# A nanobody against small ribosomal subunit protein uS17

The target, uS17: MAEERNVRKVRVGKVVSDKMEKTVVVAVERKVPHALYNKPMVSTKRFKAHDENNECRIGDTVKIVETRPLSKDKCWRVVEILERQK

The starting nanobody: QVQLVESGGGLVQAGGSLRLSCAASGSISSIKLMGWYRQAPGKERELVAAIFDDGRTIYADSVKGRFTISRDNAKNTVYLQMNSLKPEDTAVYYCNFIATPAGRGPFDPYEYWGKGTPVTVSS

The site is a stretch of target β-strands where the hydrophobic Val10, Val12 and Leu82 lie among charged residues, including Arg11, Arg30, Lys63, Glu80 and Glu83. A loop carrying Val7, Arg8 and Lys9 adjoins it. Residues are numbered sequentially along each chain, without an antibody numbering scheme.

All structures and outcomes here come from computational modelling, not measurement. Each design makes a swap in the incumbent, the best nanobody so far, and is compared with it.

## The charged rim and the strand face

R104L replaces a CDR3 arginine that sits near a like charge, the target's Arg5. Predicted binding is unchanged, and the starting nanobody remains the incumbent. Leucine finds no lasting contact, and the repulsion it removes was probably minor.

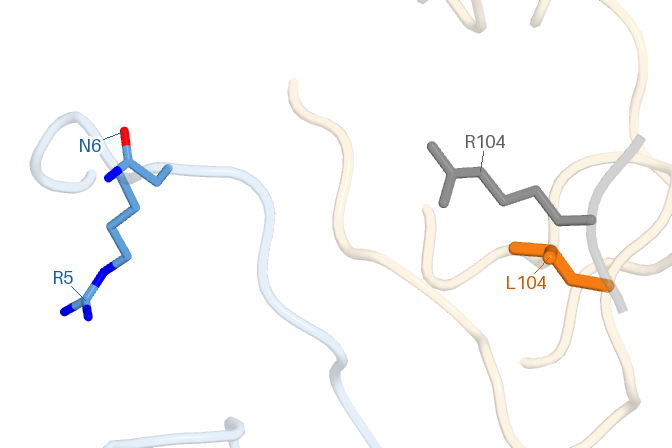
R104L is shown near the target's Arg5 and Asn6, with the old side chain gray, the new one orange and target residues blue. In every panel, a dashed line is a polar contact in that particular model; the discussion ignores those that don't recur across predictions.

In CDR2, R56L swaps out an arginine that forms a salt bridge with the target's Glu83. This design is a poorer predicted binder and is dropped. Leucine cannot pair with a carboxylate and settles against nothing else, so the lost bridge is the likely cause.

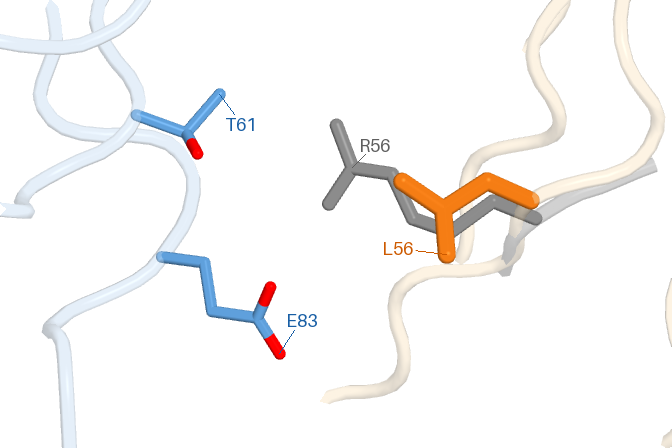
R56L is shown with the target's Thr61 and Glu83.

K32Y changes a CDR1 lysine that only grazes the target's Glu29. Predicted binding holds level, so lysine stays. The tyrosine rests against the target's Val12 and Arg30, but the binder's Ile98 leaves target Lys63, and the two effects may cancel.

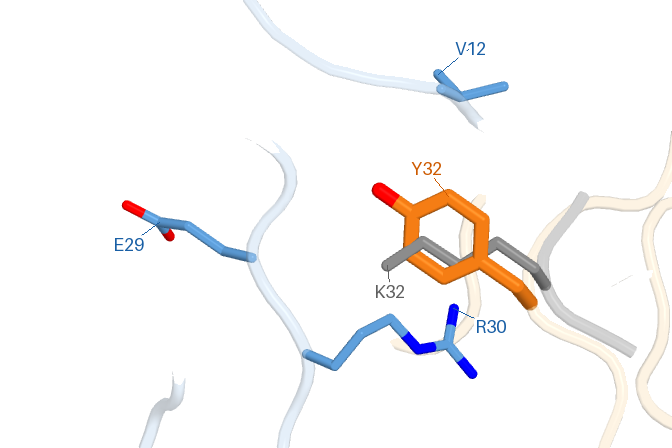
K32Y is shown beside the target's Val12, Glu29 and Arg30.

I58Y alters a CDR2 isoleucine lying against the target's Leu82 and Glu83. The result is a large predicted loss, and the swap is discarded. No reliable binding arrangement emerges, so tyrosine's contacts cannot be read; its long ring may not fit where the compact isoleucine does.

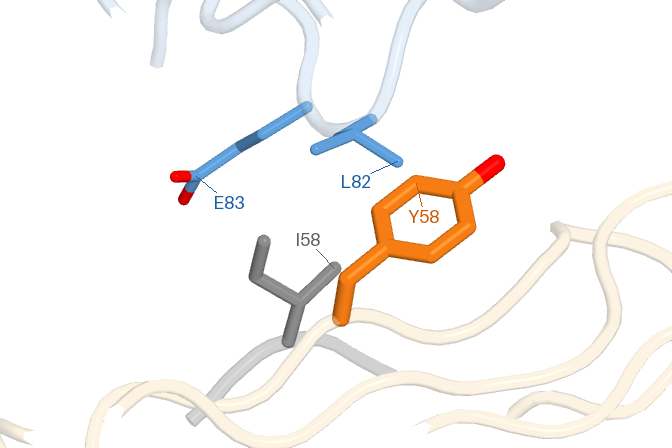
Position 58 is shown for I58Y, with the target's Leu82 and Glu83.

R104G returns to the CDR3 arginine near the target's Arg5. Predicted binding is unaffected, and the incumbent stands. Glycine, like leucine, holds no contact, which suggests that this side chain contributes little.

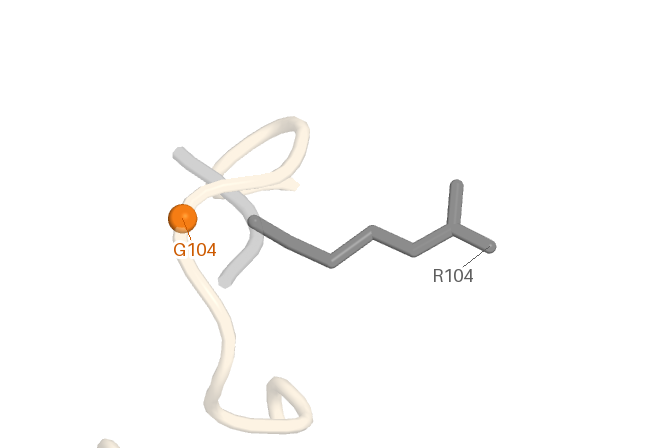
R104G is shown with the old binder laid onto the new pose and no target residue close enough to draw.

## Around the target's Val10 and Val12

I98F replaces a CDR3 isoleucine nestled against the target's Val10 and Lys63. The swap is predicted to impair binding and is not kept. Phenylalanine lies along target Val10, Arg11 and Val12, but the nanobody shifts, and its Pro109 loses a backbone hydrogen bond to Val10. The ring seems to make room for itself at the expense of that pairing.

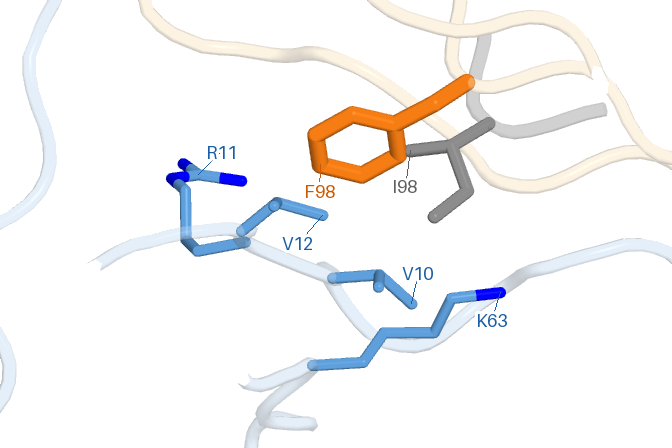
I98F is shown among the target's Val10, Arg11, Val12 and Lys63.

L33I changes a CDR1 leucine that brushes the target's Val12 and Leu82. There is no predicted gain or loss, and leucine is retained. Isoleucine sits more firmly on Val12, perhaps offset by the binder's Leu47 leaving Leu82 and its Asn96 losing a hydrogen bond to target Lys63.

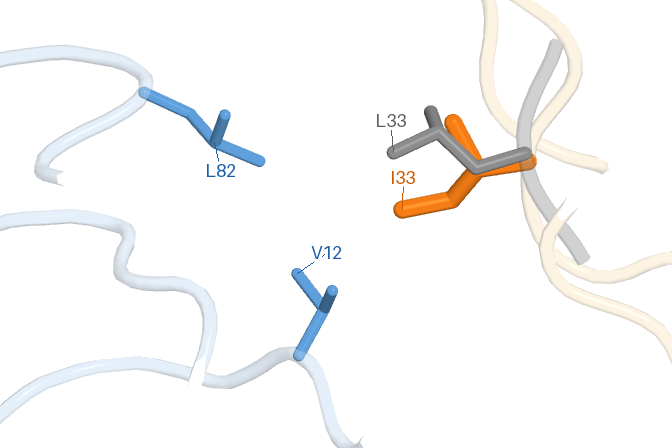
L33I is shown with the target's Val12 and Leu82.

F107W enlarges a CDR3 residue whose ring lies on the target's Arg30 and whose backbone hydrogen-bonds to target Arg11. Predicted binding stays about the same, as does the incumbent. Tryptophan keeps both interactions and spreads over the target's Val28, Ser43, Thr44 and Lys45. There is apparently room here, but covering more surface need not help.

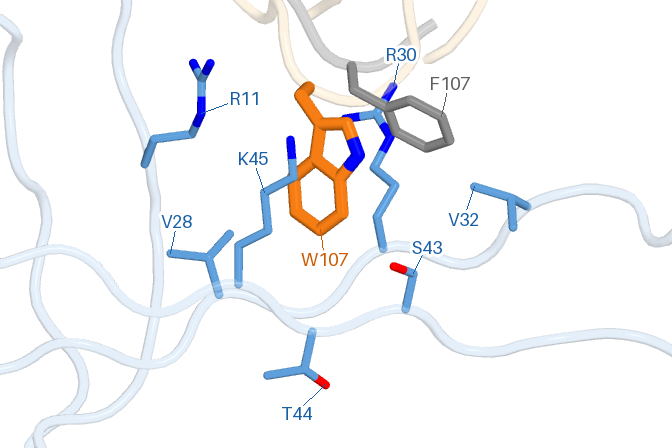
F107W is shown with target residues including Arg11, Val28, Arg30 and Ser43 to Lys45.

F52P removes a CDR2 ring that rests on the target's Val12. The design is an equivalent predicted binder and is set aside. Proline makes no sustained contact, but the binder's Lys32 and Leu33 close onto Val12, and its Arg56 hydrogen-bonds to target Thr61. These neighbours probably compensate.

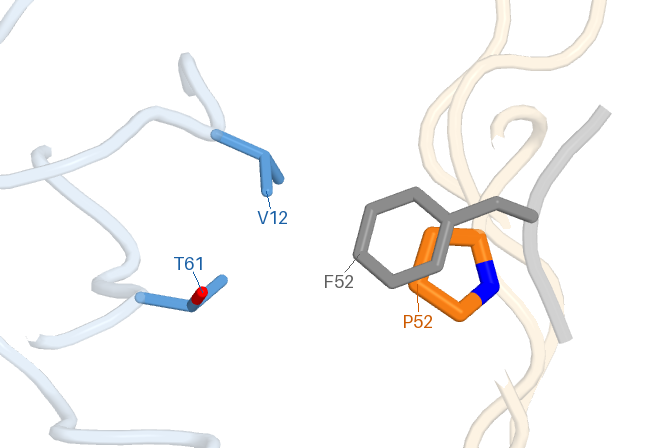
F52P is shown near the target's Val12 and Thr61.

I98W puts tryptophan in place of the isoleucine against the target's Val10 and Lys63. Predicted binding is sharply reduced, so isoleucine stays. The model cannot place this nanobody with confidence. Taken with the phenylalanine result, this suggests a space too tight for aromatic rings.

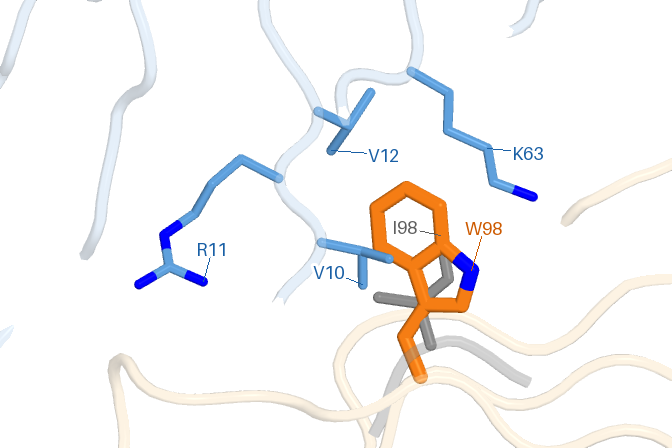
Position 98 is shown for I98W, with the target's Val10, Arg11, Val12 and Lys63.

## CDR3 along the target's loop and strand

Y110F removes the hydroxyl from a CDR3 tyrosine lying on the target's Asn6, Arg8 and Lys9. Predicted binding is unchanged, and the swap is not adopted. Phenylalanine covers much the same loop, at Val7, Arg8 and Lys9, so the hydroxyl appears dispensable.

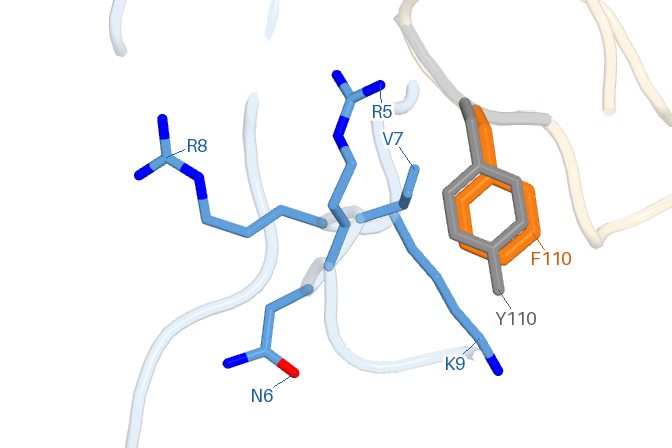
Y110F is shown beside the target's Arg5 to Lys9.

P109T replaces a CDR3 proline that touches the target's Arg11 and pairs backbone to backbone with target Val10. Predicted binding is improved, and this design becomes the incumbent. Threonine keeps the pairing, adds side-chain hydrogen bonds to Val10's backbone and to Arg11, and also bonds to Arg11 through its own backbone. Unlike proline, it offers a hydroxyl and a backbone NH, which likely suit this polar strand edge.

Nearby, the binder's Ile98 reaches target Val12, and its Phe107 reaches Ser43 and Thr44. The predicted gain comes even though the binder's Asp108 loses its salt bridge to target Lys9 and its Leu47 slips off Leu82.

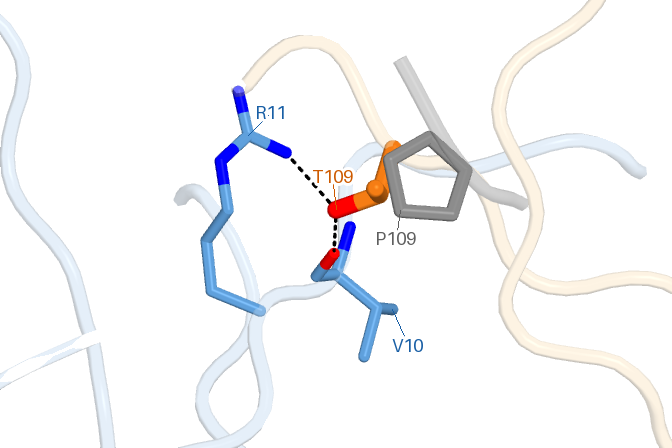
P109T is shown with the target's Val10 and Arg11.

## CDR1 and CDR2 near the target's Arg30

D54S changes a CDR2 aspartate that only skims the target's Lys31. The swap is neutral for predicted binding, and the P109T incumbent stands. Serine is just as loosely engaged, so the charge here probably matters little.

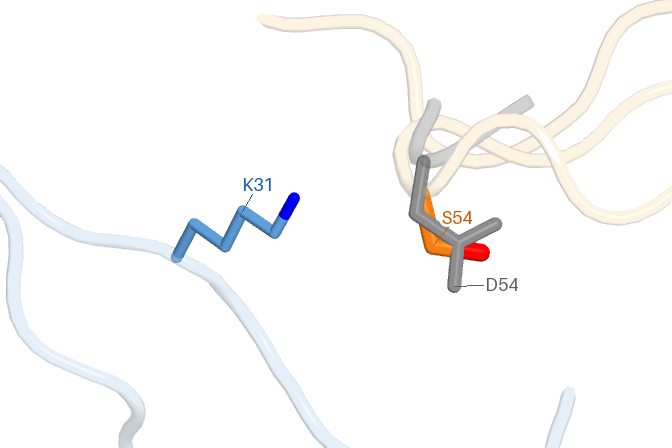
D54S is shown near the target's Lys31.

K32N swaps the CDR1 lysine, which in the incumbent hydrogen-bonds to the backbone of the target's Glu29. This is a better predicted binder, and P109T+K32N becomes the incumbent. Asparagine lies against the target's Arg30, which gains a salt bridge with the binder's Asp53, while the binder's Pro106 moves its packing from Arg30 to target Val32.

A short, neutral side chain may leave Arg30 free to take up that bridge. Removing the charge may not be enough, since tyrosine brought no predicted gain, although it was tried before P109T.

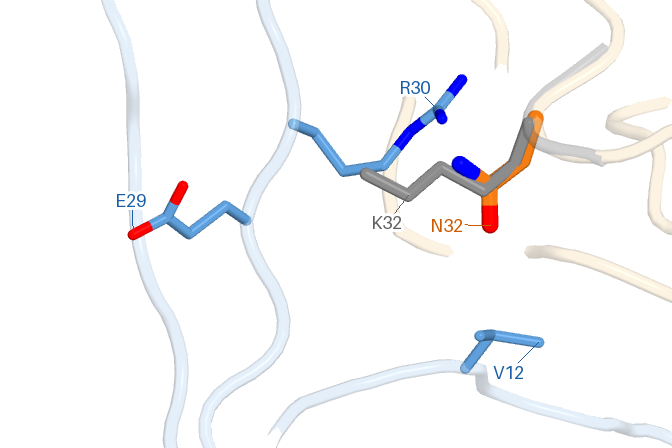
K32N is shown with the target's Val12, Glu29 and Arg30.

## The end of CDR3 and the target's Val7

Y112R replaces a CDR3 tyrosine resting on the target's Val7. Predicted binding is reduced, and tyrosine is kept. Arginine hardly reaches Val7, and the binder's Ile98 loses touch with target Val12 and Lys63. A flexible, positive side chain is probably a poor substitute for a ring beside this basic loop.

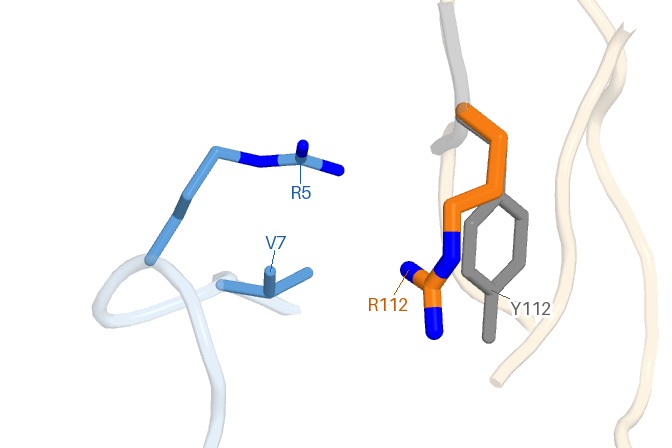
Y112R is shown near the target's Arg5 and Val7.

Y110P changes the tyrosine that now lies on the target's Val7 and Lys9. It is predicted to impair binding severely and is dropped. Proline touches only Val7, the binder's Asp53 loses its bridge to target Arg30, and its Ile98 leaves Val12 and Lys63. Such widespread changes suggest that proline, rigid and lacking a backbone NH, distorts CDR3.

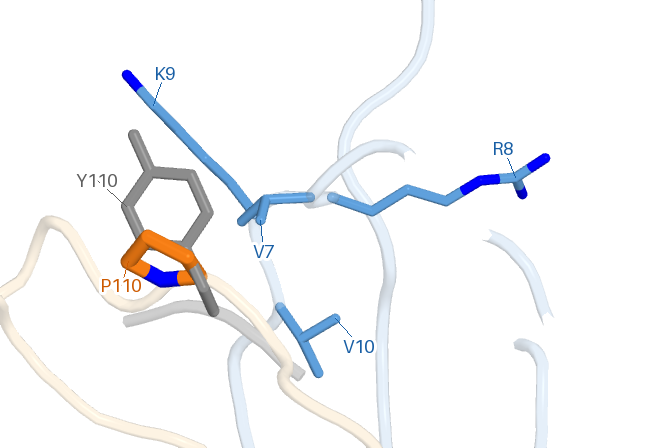
Y110P is shown with the target's Val7 to Val10.

Y110D puts an acid in place of that same tyrosine on the target's Val7 and Lys9. Predicted binding is essentially unchanged, so the incumbent stays. Aspartate also touches only Val7. Elsewhere, the binder's Thr100 hydrogen-bonds to target Arg30, and its Asp108 regains the bridge to Lys9, though its Arg104 also approaches that like charge. The ring thus seems replaceable, which points to the backbone as proline's problem.

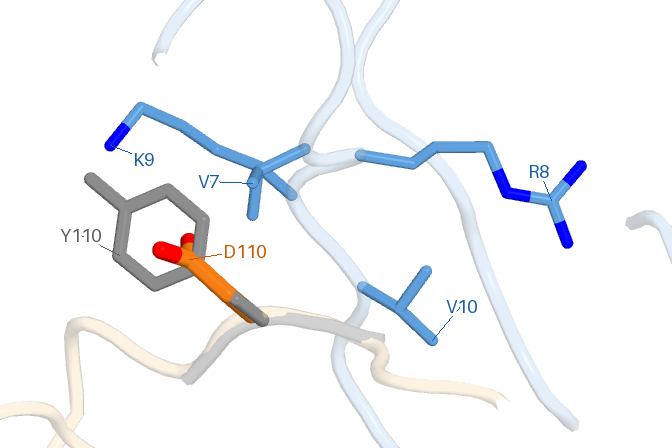
Y110D is shown with the target's Val7 to Val10.

## What this target wants from a binder

The best design overall is P109T+K32N, a far better predicted binder than the start, with a confidently modelled interface.

Its sequence: QVQLVESGGGLVQAGGSLRLSCAASGSISSINLMGWYRQAPGKERELVAAIFDDGRTIYADSVKGRFTISRDNAKNTVYLQMNSLKPEDTAVYYCNFIATPAGRGPFDTYEYWGKGTPVTVSS

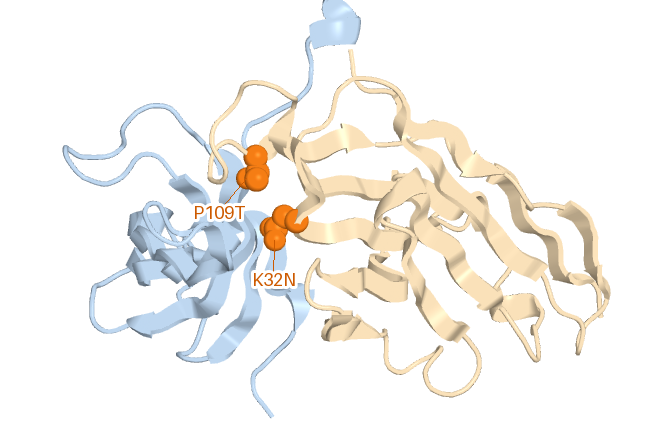
The whole final complex is shown with the target pale blue, the binder pale orange and the side chains that differ from the start as orange spheres.

The predictions favor a CDR3 that hydrogen-bonds along the target's Arg8, Val10 and Arg11, with threonine at binder position 109. They favor compact aliphatic side chains at binder positions 98, against target Val10, Val12 and Lys63, and 58, against Leu82 and Glu83. Tyrosine suits position 112 on target Val7, and either phenylalanine or tryptophan serves at 107.

Around this core, they favor the binder's Arg56 opposite target Glu83, and a small, neutral Asn32 beside target Arg30, which pairs with the binder's Asp53. The binder's Tyr37, Asn96 and Glu111 all make polar contacts with target Lys63, though none was varied. Binder positions 33, 52, 54 and 104 tolerate the swaps tried.

The predictions argue against aromatic bulk at binder positions 58 and 98, losing the charge at 56, arginine at 112 and proline at 110. On this surface, well-placed hydrogen bonds and charge pairs appear to count for more than larger side chains.